# A nanobody interface with a Bradyrhizobium DUF1330 protein

A histidine on a loop of the target, a DUF1330 domain-containing protein from Bradyrhizobium, meets both CDR1 and CDR3 of the starting nanobody. The site also includes a hydrophobic N-terminal segment, a helical face and strands bearing charged residues.

Target: MIIFPFGFYVLDGKTPVYVGNDLEAQNTVRAWMEANPDQIRLGFDEVGPMQVLTVFQGSDHGASRSRMDQAPLLFETTISGAPDDLEARRRYNDYDAALGGHAELVGLANSRLS

Starting nanobody: EVQLVESGGGLVQPGGSLRLSCAASGFKFSWYEMSWVRQAPGKGLEWVATIYPLDDSADYVDSVKGRFTISRDNAKKSLYLQMNSLRAEDTAVYYCAKLPTYEDEPYIFYRGQGTLVTVSS

Modelled complex:
């Protein structure tokens, strides 16, 4: 049985709930995401040709497991539809922090329209 | 779609070395952590190593620390595993792996077909 250094999570409101760190946990989270599509998308904005999307990933995409700061990175904001120098990805460990980050990236995208 | 293709496996004597490669496509390779996992004969999958985006820092299972090195080339979209001081217990099929993201359909743990490493006298 594979055991990852990552965790798999679902949401209860804004609160991530740990499911486990194996393939069975991943399958559980996949099924939850299929049943709860409205809970995954935290924000979406179109800014000219660009799209800013913030989502719950269901898995911990931590930058490094060896660091003392081990809070799981479960939320991701992306800018797509832009030249490569503007395309960006940001990760957050908190629902409301991700919403704040979303607003920041919408602002960045707007600044590039001028 | 995510595609991962492993290569570089073979037969090697204990104490020898091999370098595994993985060609990746279908996603923004430099944005995401990448892993090697392995499956020994008659056993389940075992996590071996993960390389993280931005600083290319890495984590390893204790049994391979100091012997294996994970690395990648973002320009070539390629992941590598340098395996030194190989032991019989390292015998396995090795898989390049990617953790799923929201953009992935289906939302699953991705791996390639694998490459066989046999460590035998």
């Amino acid at each position: 049985m594979i055991i990852f250094p990552f965790g798999f999570y679902v949401l209860d409101g804004k609160t991530p709930v740990y499911v486990g760190n194996d393939l069975e946990a991943q399958n559980t989270v996949r099924a939850w995401m299929e049943a709860n599509p409205d809970q995954i998308r935290l924000g979406f904005d179109e800014v000219g040709p660009m799209q800013v999307l913030t989502v719950f990933q269901g898995s911990d995409h931590g930058a490094s497991r060896s660091r003392m700061d081990q809070a799981p990175l479960l939320f991701e904001t992306t800018i797509s539809g832009a030249p490569d120098d503007l395309e960006a990805r940001r990760r957050y460990n908190d629902y409301d922090a991700a919403l704040g980050g979303h607003a920041e990236l919408v602002g960045l995208a707007n600044s590039r329209l001028s | 779609e995510v595609q991962l293709v492993e290569s570089g496996g073979g037969l090697v004597q204990p104490g020898g070395s091999l370098r595994l490669s993985c060609a990746a496509s279908g996603f923004k390779f430099s944005w995401y952590e990448m892993s090697w996992v392995r499956q020994a004969p008659g056993k389940g999958l075992e996590w071996v190593a993960t390389i993280y985006p931005l600083d290319d820092s890495a984590d390893y299972v204790d049994s391979v620390k100091g012997r294996f090195t994970i690395s990648r080339d973002n320009a070539k979209k390629s992941l590598y595993l340098q395996m030194n001081s190989l032991r019989a217990e390292d015998t396995a099929v090795y898989y390049c792996a990617k953790l799923p993201t929201y953009e992935d359909e289906p939302y699953i743990f991705y791996r390639g077909q694998g490459t066989l490493v046999t460590v035998s006298s």

All structures and binding outcomes here are computed predictions, not measurements. Numbering runs sequentially along each chain and follows no antibody scheme. Each round mutates the parent, the best nanobody so far.

## The target's histidine loop and its surroundings

Round 1 puts valine in place of Pro100 in CDR3, and the variant is predicted to bind more weakly than the parent. The proline's backbone hydrogen-bonds to target His61, whereas the variant cannot be placed reliably. Proline's rigidity may hold the loop in shape for that bond.

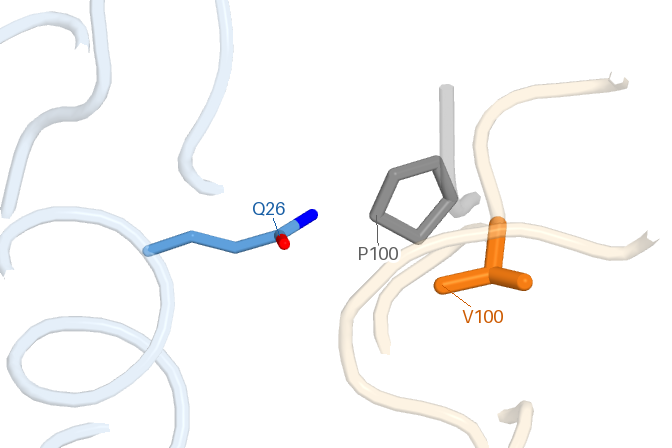
Valine in place of Pro100, with target Gln26; close-ups show the old side chain in gray, the new in orange and target residues in blue. These views use one predicted model apiece and draw its polar contacts as dashes; only those that persist from model to model count as bonds in the text.

In round 2, aspartate in place of Pro53 in CDR2 seems to help predicted binding. Proline only grazes target Arg91, while aspartate forms salt bridges with both Arg89 and Arg91. Charge complementarity with this basic strand is the likely reason, and Asp53 is carried forward.

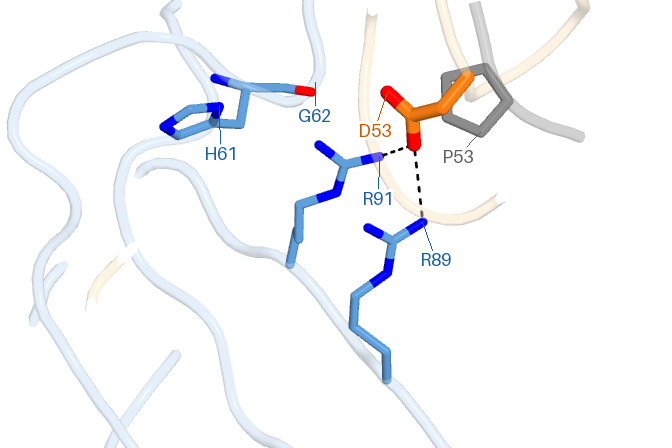
Aspartate in place of Pro53, with target His61, Gly62, Arg89 and Arg91.

Round 3 tests threonine in place of Ile108 in CDR3, and here modelled binding holds about steady. Isoleucine rests against Arg30 on the target helix; the smaller threonine only brushes Gln26 and Arg30. That packing appears dispensable in this parent, which stays unchanged.

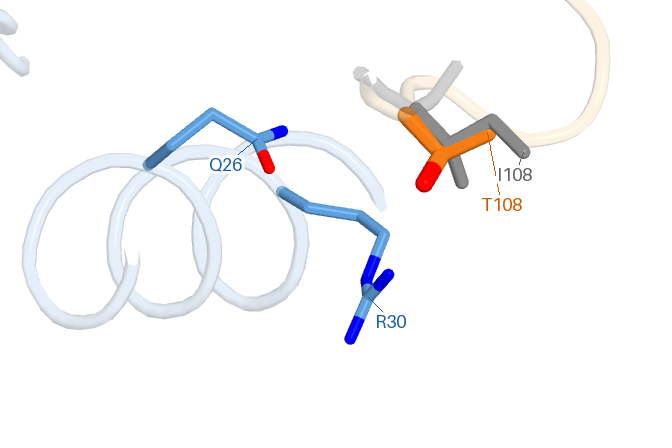
Threonine in place of Ile108, with target Gln26 and Arg30.

What arginine in place of Ser35 does, in round 4, is sharply reduce predicted binding. This CDR1 serine has no stable target contact, and the variant has no dependable bound structure. A long, charged side chain may simply not fit there.

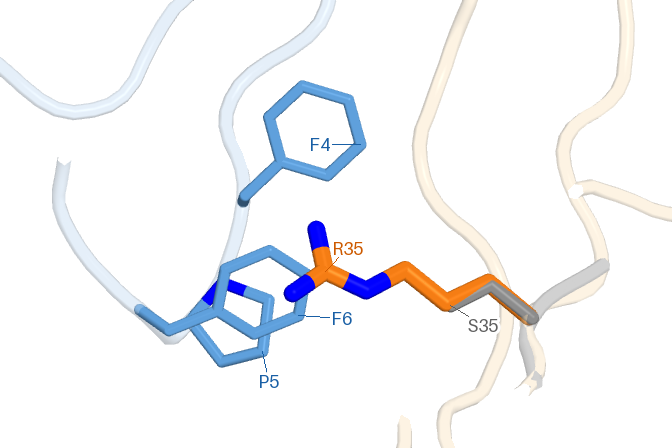
Arginine in place of Ser35, overlaid on the parent's pose, with target Phe4, Pro5 and Phe6.

Round 5 combines threonine in place of Ala58, glutamate in place of Leu99 and histidine in place of Thr101. The variant is predicted to bind far more weakly than the parent, and its placement is uncertain. In the parent, Leu99 in CDR3 lies against target Phe6 and Phe8, while the other two residues make only glancing contact. A charge beside those rings is a plausible cost, but this round does not isolate it.

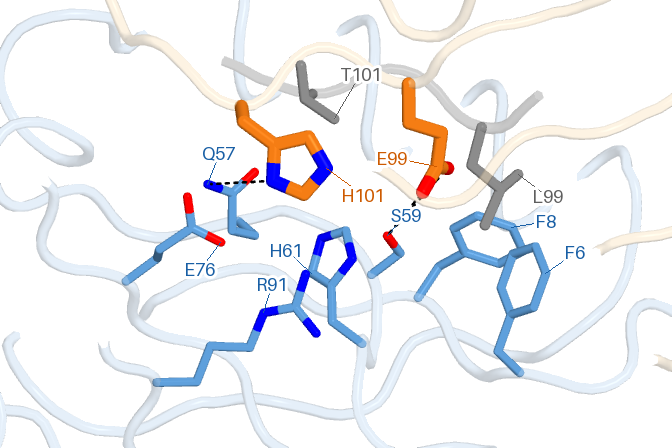
Glutamate in place of Leu99 and histidine in place of Thr101, with target Phe6, Phe8, Gln57 and His61.

## CDR3 against the target's strands and helices

In round 6, phenylalanine in place of Tyr102 seems to hurt computed binding. Tyrosine sits against target Leu53, Val55 and Gln57, with a hydrogen bond to Thr78 and a backbone bond to Gln57. Phenylalanine contacts target Ile40 and Val55 but makes neither bond, suggesting that the hydroxyl helps seat the ring.

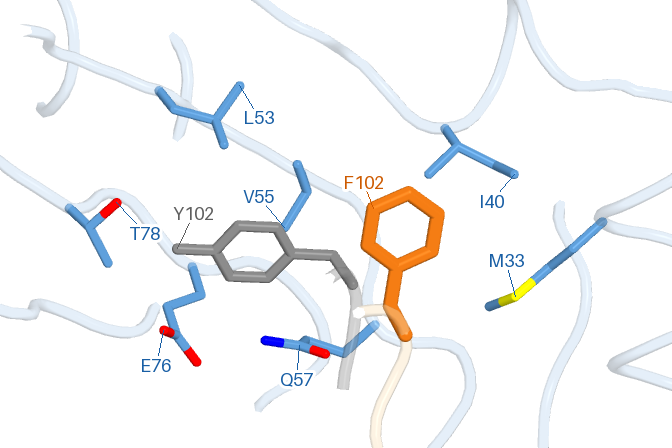
Phenylalanine in place of Tyr102, with target Ile40, Leu53, Val55, Gln57 and Thr78.

Round 7 brings histidine in place of Thr101, tryptophan in place of Tyr107 and threonine in place of Ile108. Here predicted binding stays about level. His101 hydrogen-bonds to target Gln57 and Glu76, and Thr108 to target Arg30. Tryptophan keeps the tyrosine's contacts with target Arg30 and Met33 and adds others, including Phe8, Gln26 and Val29. Losses elsewhere may offset these gains, as binder Asp59 gives up a salt bridge to target Arg65 and binder Phe109 leaves target Leu23. The parent is retained.

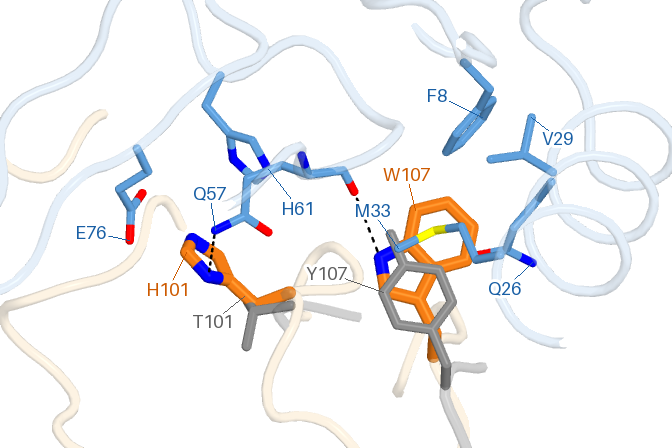
Tryptophan in place of Tyr107 and histidine in place of Thr101, with target Phe8, Val29, Met33, Gln57 and Glu76.

## The CDR2 flank and the stem of CDR3

The effect of threonine in place of Ala58 alone, in round 8, is to boost predicted binding. Both residues merely skim target Arg65, so direct contacts do not explain the gain, although binder Tyr32 newly meets target Glu76. Thr58 joins the parent. Its presence in round 5 shows how a combination can mask a useful mutation.

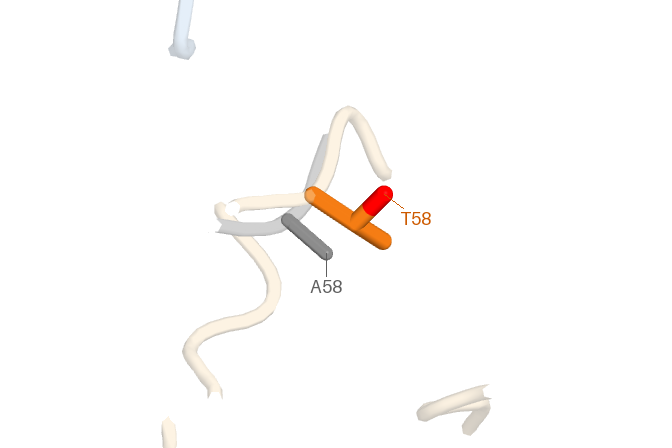
Threonine in place of Ala58, with no target residue near enough to draw.

Round 9 puts arginine in place of Thr101, and the variant is expected to bind far more weakly than the parent. Threonine lightly touches target Gln57 and His61. Arginine forms a salt bridge with target Glu76 but also approaches target Arg89 and Arg91, where repulsion may outweigh the attraction in this parent. Binder Tyr32 also loses its contacts with target His61 and Glu76.

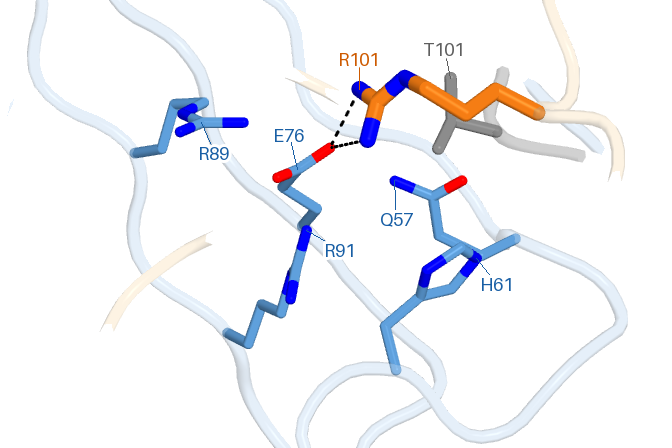
Arginine in place of Thr101, with target Glu76, Arg89 and Arg91.

Round 10 returns to threonine in place of Ile108, which now seems to hurt modelled binding. Packing against target Arg30 fades as in round 3, but this time binder Tyr32 also loses its contacts. The mutation's effect apparently depends on the parent.

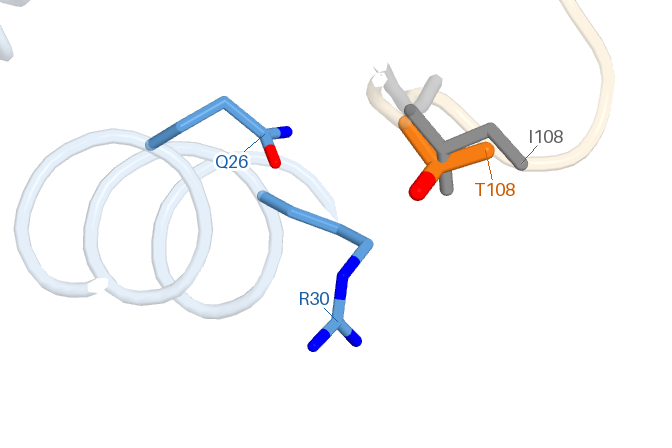
Threonine in place of Ile108, with target Gln26 and Arg30.

In round 11, isoleucine in place of Leu99 greatly lowers predicted binding. Leucine in this parent reaches target Phe4, Phe6 and Phe8. Isoleucine misses Phe8, and the binder's Tyr32 contacts disappear again. Since the two side chains differ only in branching, shape probably matters here as well as hydrophobicity.

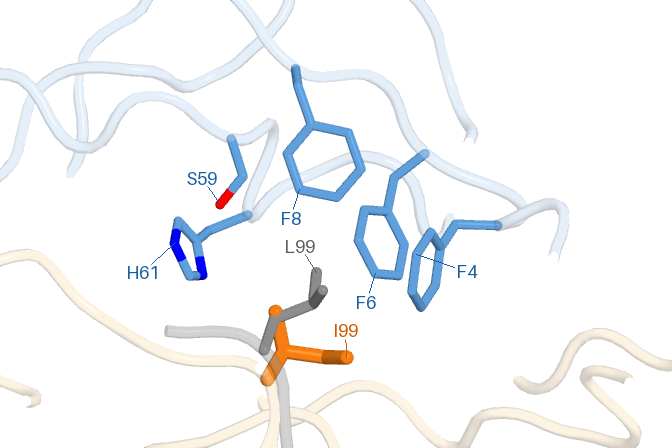
Isoleucine in place of Leu99, with target Phe4, Phe6 and Phe8.

## The rim of the site

What arginine in place of Asp55 does, in round 12, is cut computed binding steeply. The CDR2 aspartate grazes target Ala63 and Ser64, while arginine holds no lasting contact. Reversing the charge near target Arg65 may be unfavorable, though the contacts do not establish this.

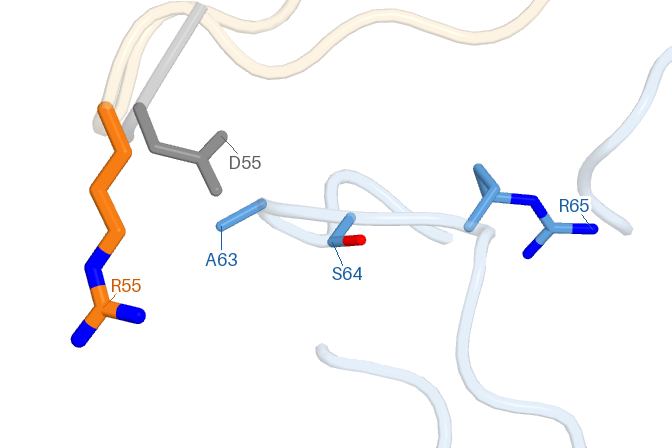
Arginine in place of Asp55, with target Ala63, Ser64 and Arg65.

Round 13 puts arginine in place of Lys28 in CDR1, and the variant is predicted to bind much more weakly than the parent. Either residue forms a salt bridge with target Glu87. Binder Tyr32 disengages while CDR2 gains hydrogen bonds, leaving the size of the drop unexplained.

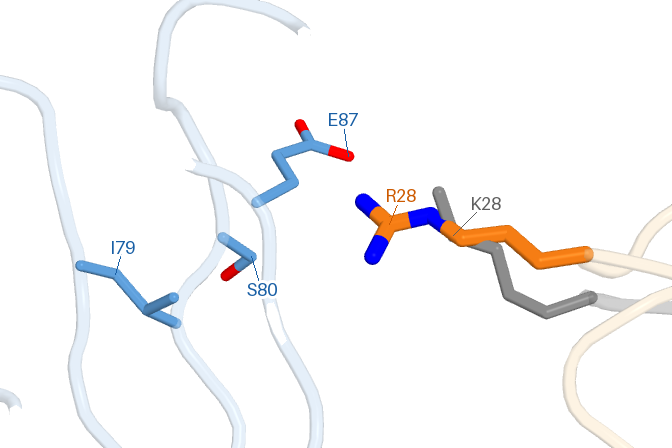
Arginine in place of Lys28, with target Ile79, Ser80 and Glu87.

In round 14, isoleucine in place of Thr58 seems to harm predicted binding. The faint contact with target Arg65 goes, as do those of binder Tyr32. Threonine outranks both alanine and isoleucine, so its hydroxyl may support the local conformation of CDR2.

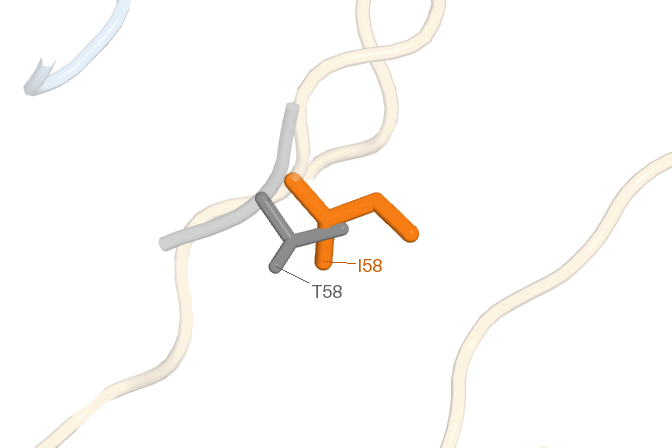
Isoleucine in place of Thr58, with no target residue near enough to draw.

Round 15 combines arginine in place of Asp55, proline in place of Tyr107 and glutamate in place of Phe109. Here modelled binding falls sharply, and no trustworthy complex emerges. The parent's Tyr107 covers target Arg30 and Met33, and its Phe109 covers target Phe4 and Leu23. Removing both rings could be costly, but Arg55 alone already causes a large predicted loss.

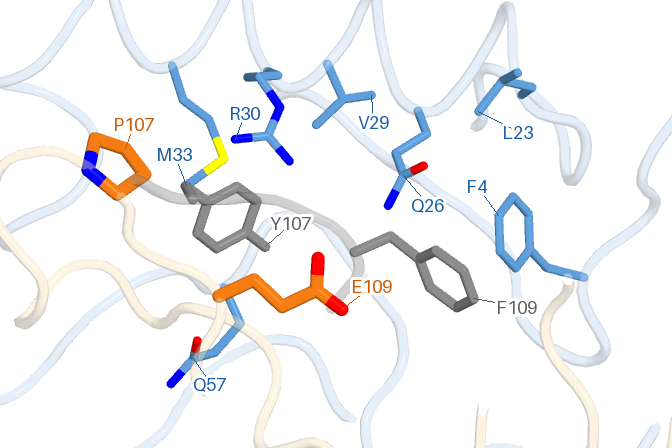
Proline in place of Tyr107 and glutamate in place of Phe109, with target Phe4, Leu23, Arg30 and Met33.

## The CDRs around target His61

Round 16 introduces serine in place of Glu33, glycine in place of Leu54 and methionine in place of Leu99. Their joint effect is to reduce predicted binding greatly. In CDR1, glutamate packs against and hydrogen-bonds to target His61, whereas serine bonds to its backbone. In CDR2, glycine loses the leucine's backbone bond to target Ala63 and its packing against Ala63 and Ser64. Methionine trades target Phe8 for His61. No single mutation can be blamed.

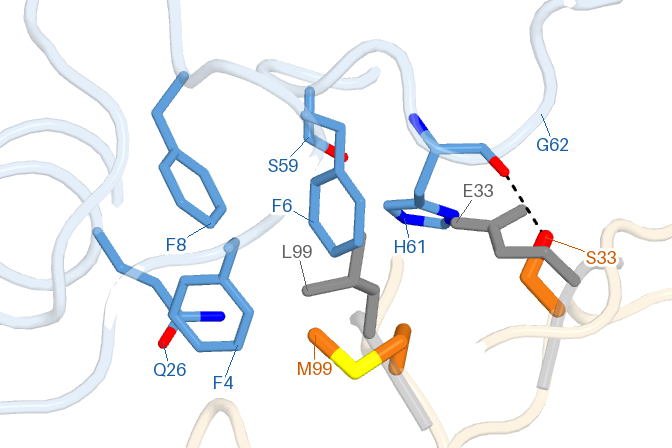
Methionine in place of Leu99 and serine in place of Glu33, with target Phe4, Phe6, Phe8 and His61.

Round 17 uses serine in place of Glu33 and glutamate in place of both Leu54 and Leu99. The variant is predicted to bind more weakly than the parent. Ser33 and Glu54 scarcely reach the target. Glu99 keeps target Phe6 and hydrogen-bonds to Ser59 and His61, which may partly compensate for losing Phe4 and Phe8.

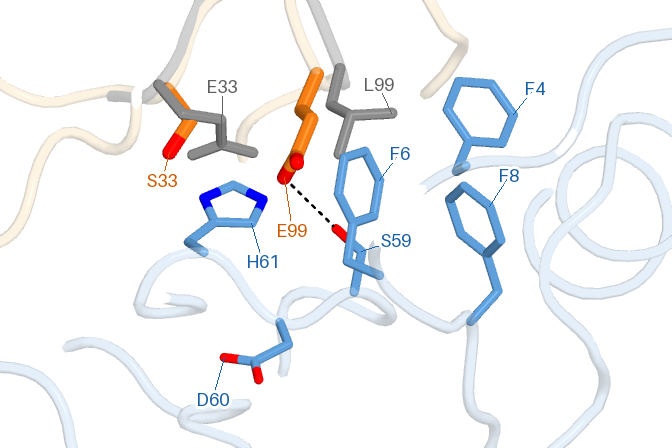
Glutamate in place of Leu99 and serine in place of Glu33, with target Phe6, Phe8, Ser59 and His61.

In round 18, serine in place of Glu33, arginine in place of Thr101 and threonine in place of Ile108 together seem to help predicted binding, and all are kept. Ser33 bonds to the backbone of target His61, and Thr108 exchanges packing against target Arg30 for a hydrogen bond to Gln26. Arg101 again pairs with target Glu76, still close to Arg89 and Arg91. New backbone bonds link binder Ser30 to target Arg89 and binder Leu54 to target Gly62.

Arg101 and Thr108 each lower predicted binding alone in this same parent, so the mutations appear to depend on one another. Binder Tyr32 loses its contacts here too, which makes that loss a doubtful explanation for the earlier declines.

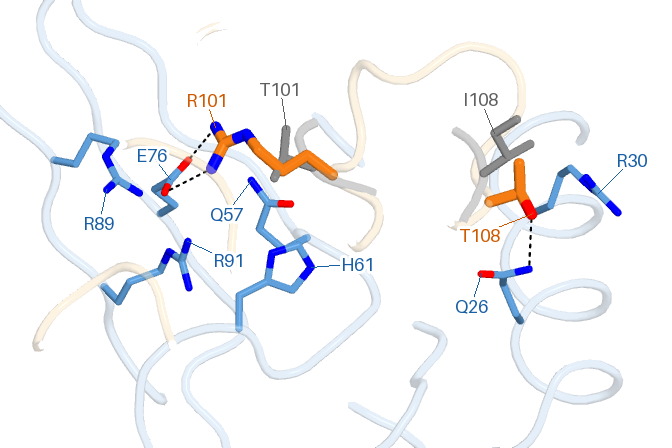
Arginine in place of Thr101 and threonine in place of Ile108, with target Gln26, Arg30, Glu76, Arg89 and Arg91.

## The whole interface

The best design overall differs from the start by Ser33, Asp53, Thr58, Arg101 and Thr108. It is predicted to bind far better than the start, with a confidently modelled interface.

Best design: EVQLVESGGGLVQPGGSLRLSCAASGFKFSWYSMSWVRQAPGKGLEWVATIYDLDDSTDYVDSVKGRFTISRDNAKKSLYLQMNSLRAEDTAVYYCAKLPRYEDEPYTFYRGQGTLVTVSS

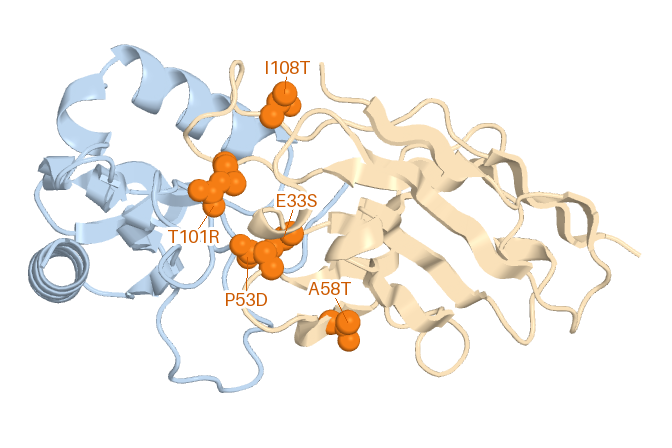
The whole complex, with the target in pale blue, the binder in pale orange and side chains that differ from the start as orange spheres.

The predictions favor a binder that matches the target's charged patch, with aspartate at binder position 53 facing target Arg89 and Arg91, and lysine at 28 facing target Glu87. In CDR3 they favor leucine at 99 against the target's phenylalanines, proline at 100 beside target His61, and tyrosine at 102 on the strands. Threonine is preferred at 58 despite little direct contact. Binder Tyr107 and Phe109 cover the helix, Trp31 and Tyr52 add aromatic packing, and framework Val37, Leu45 and Trp47 surround target Ile2, though none of these is tested singly.

The predictions disfavor arginine at binder positions 28, 35 and 55, and even conservative replacements of Leu99 or Tyr102. They favor Ser33, Arg101 and Thr108 as a set, and give no support for adding Arg101 or Thr108 alone.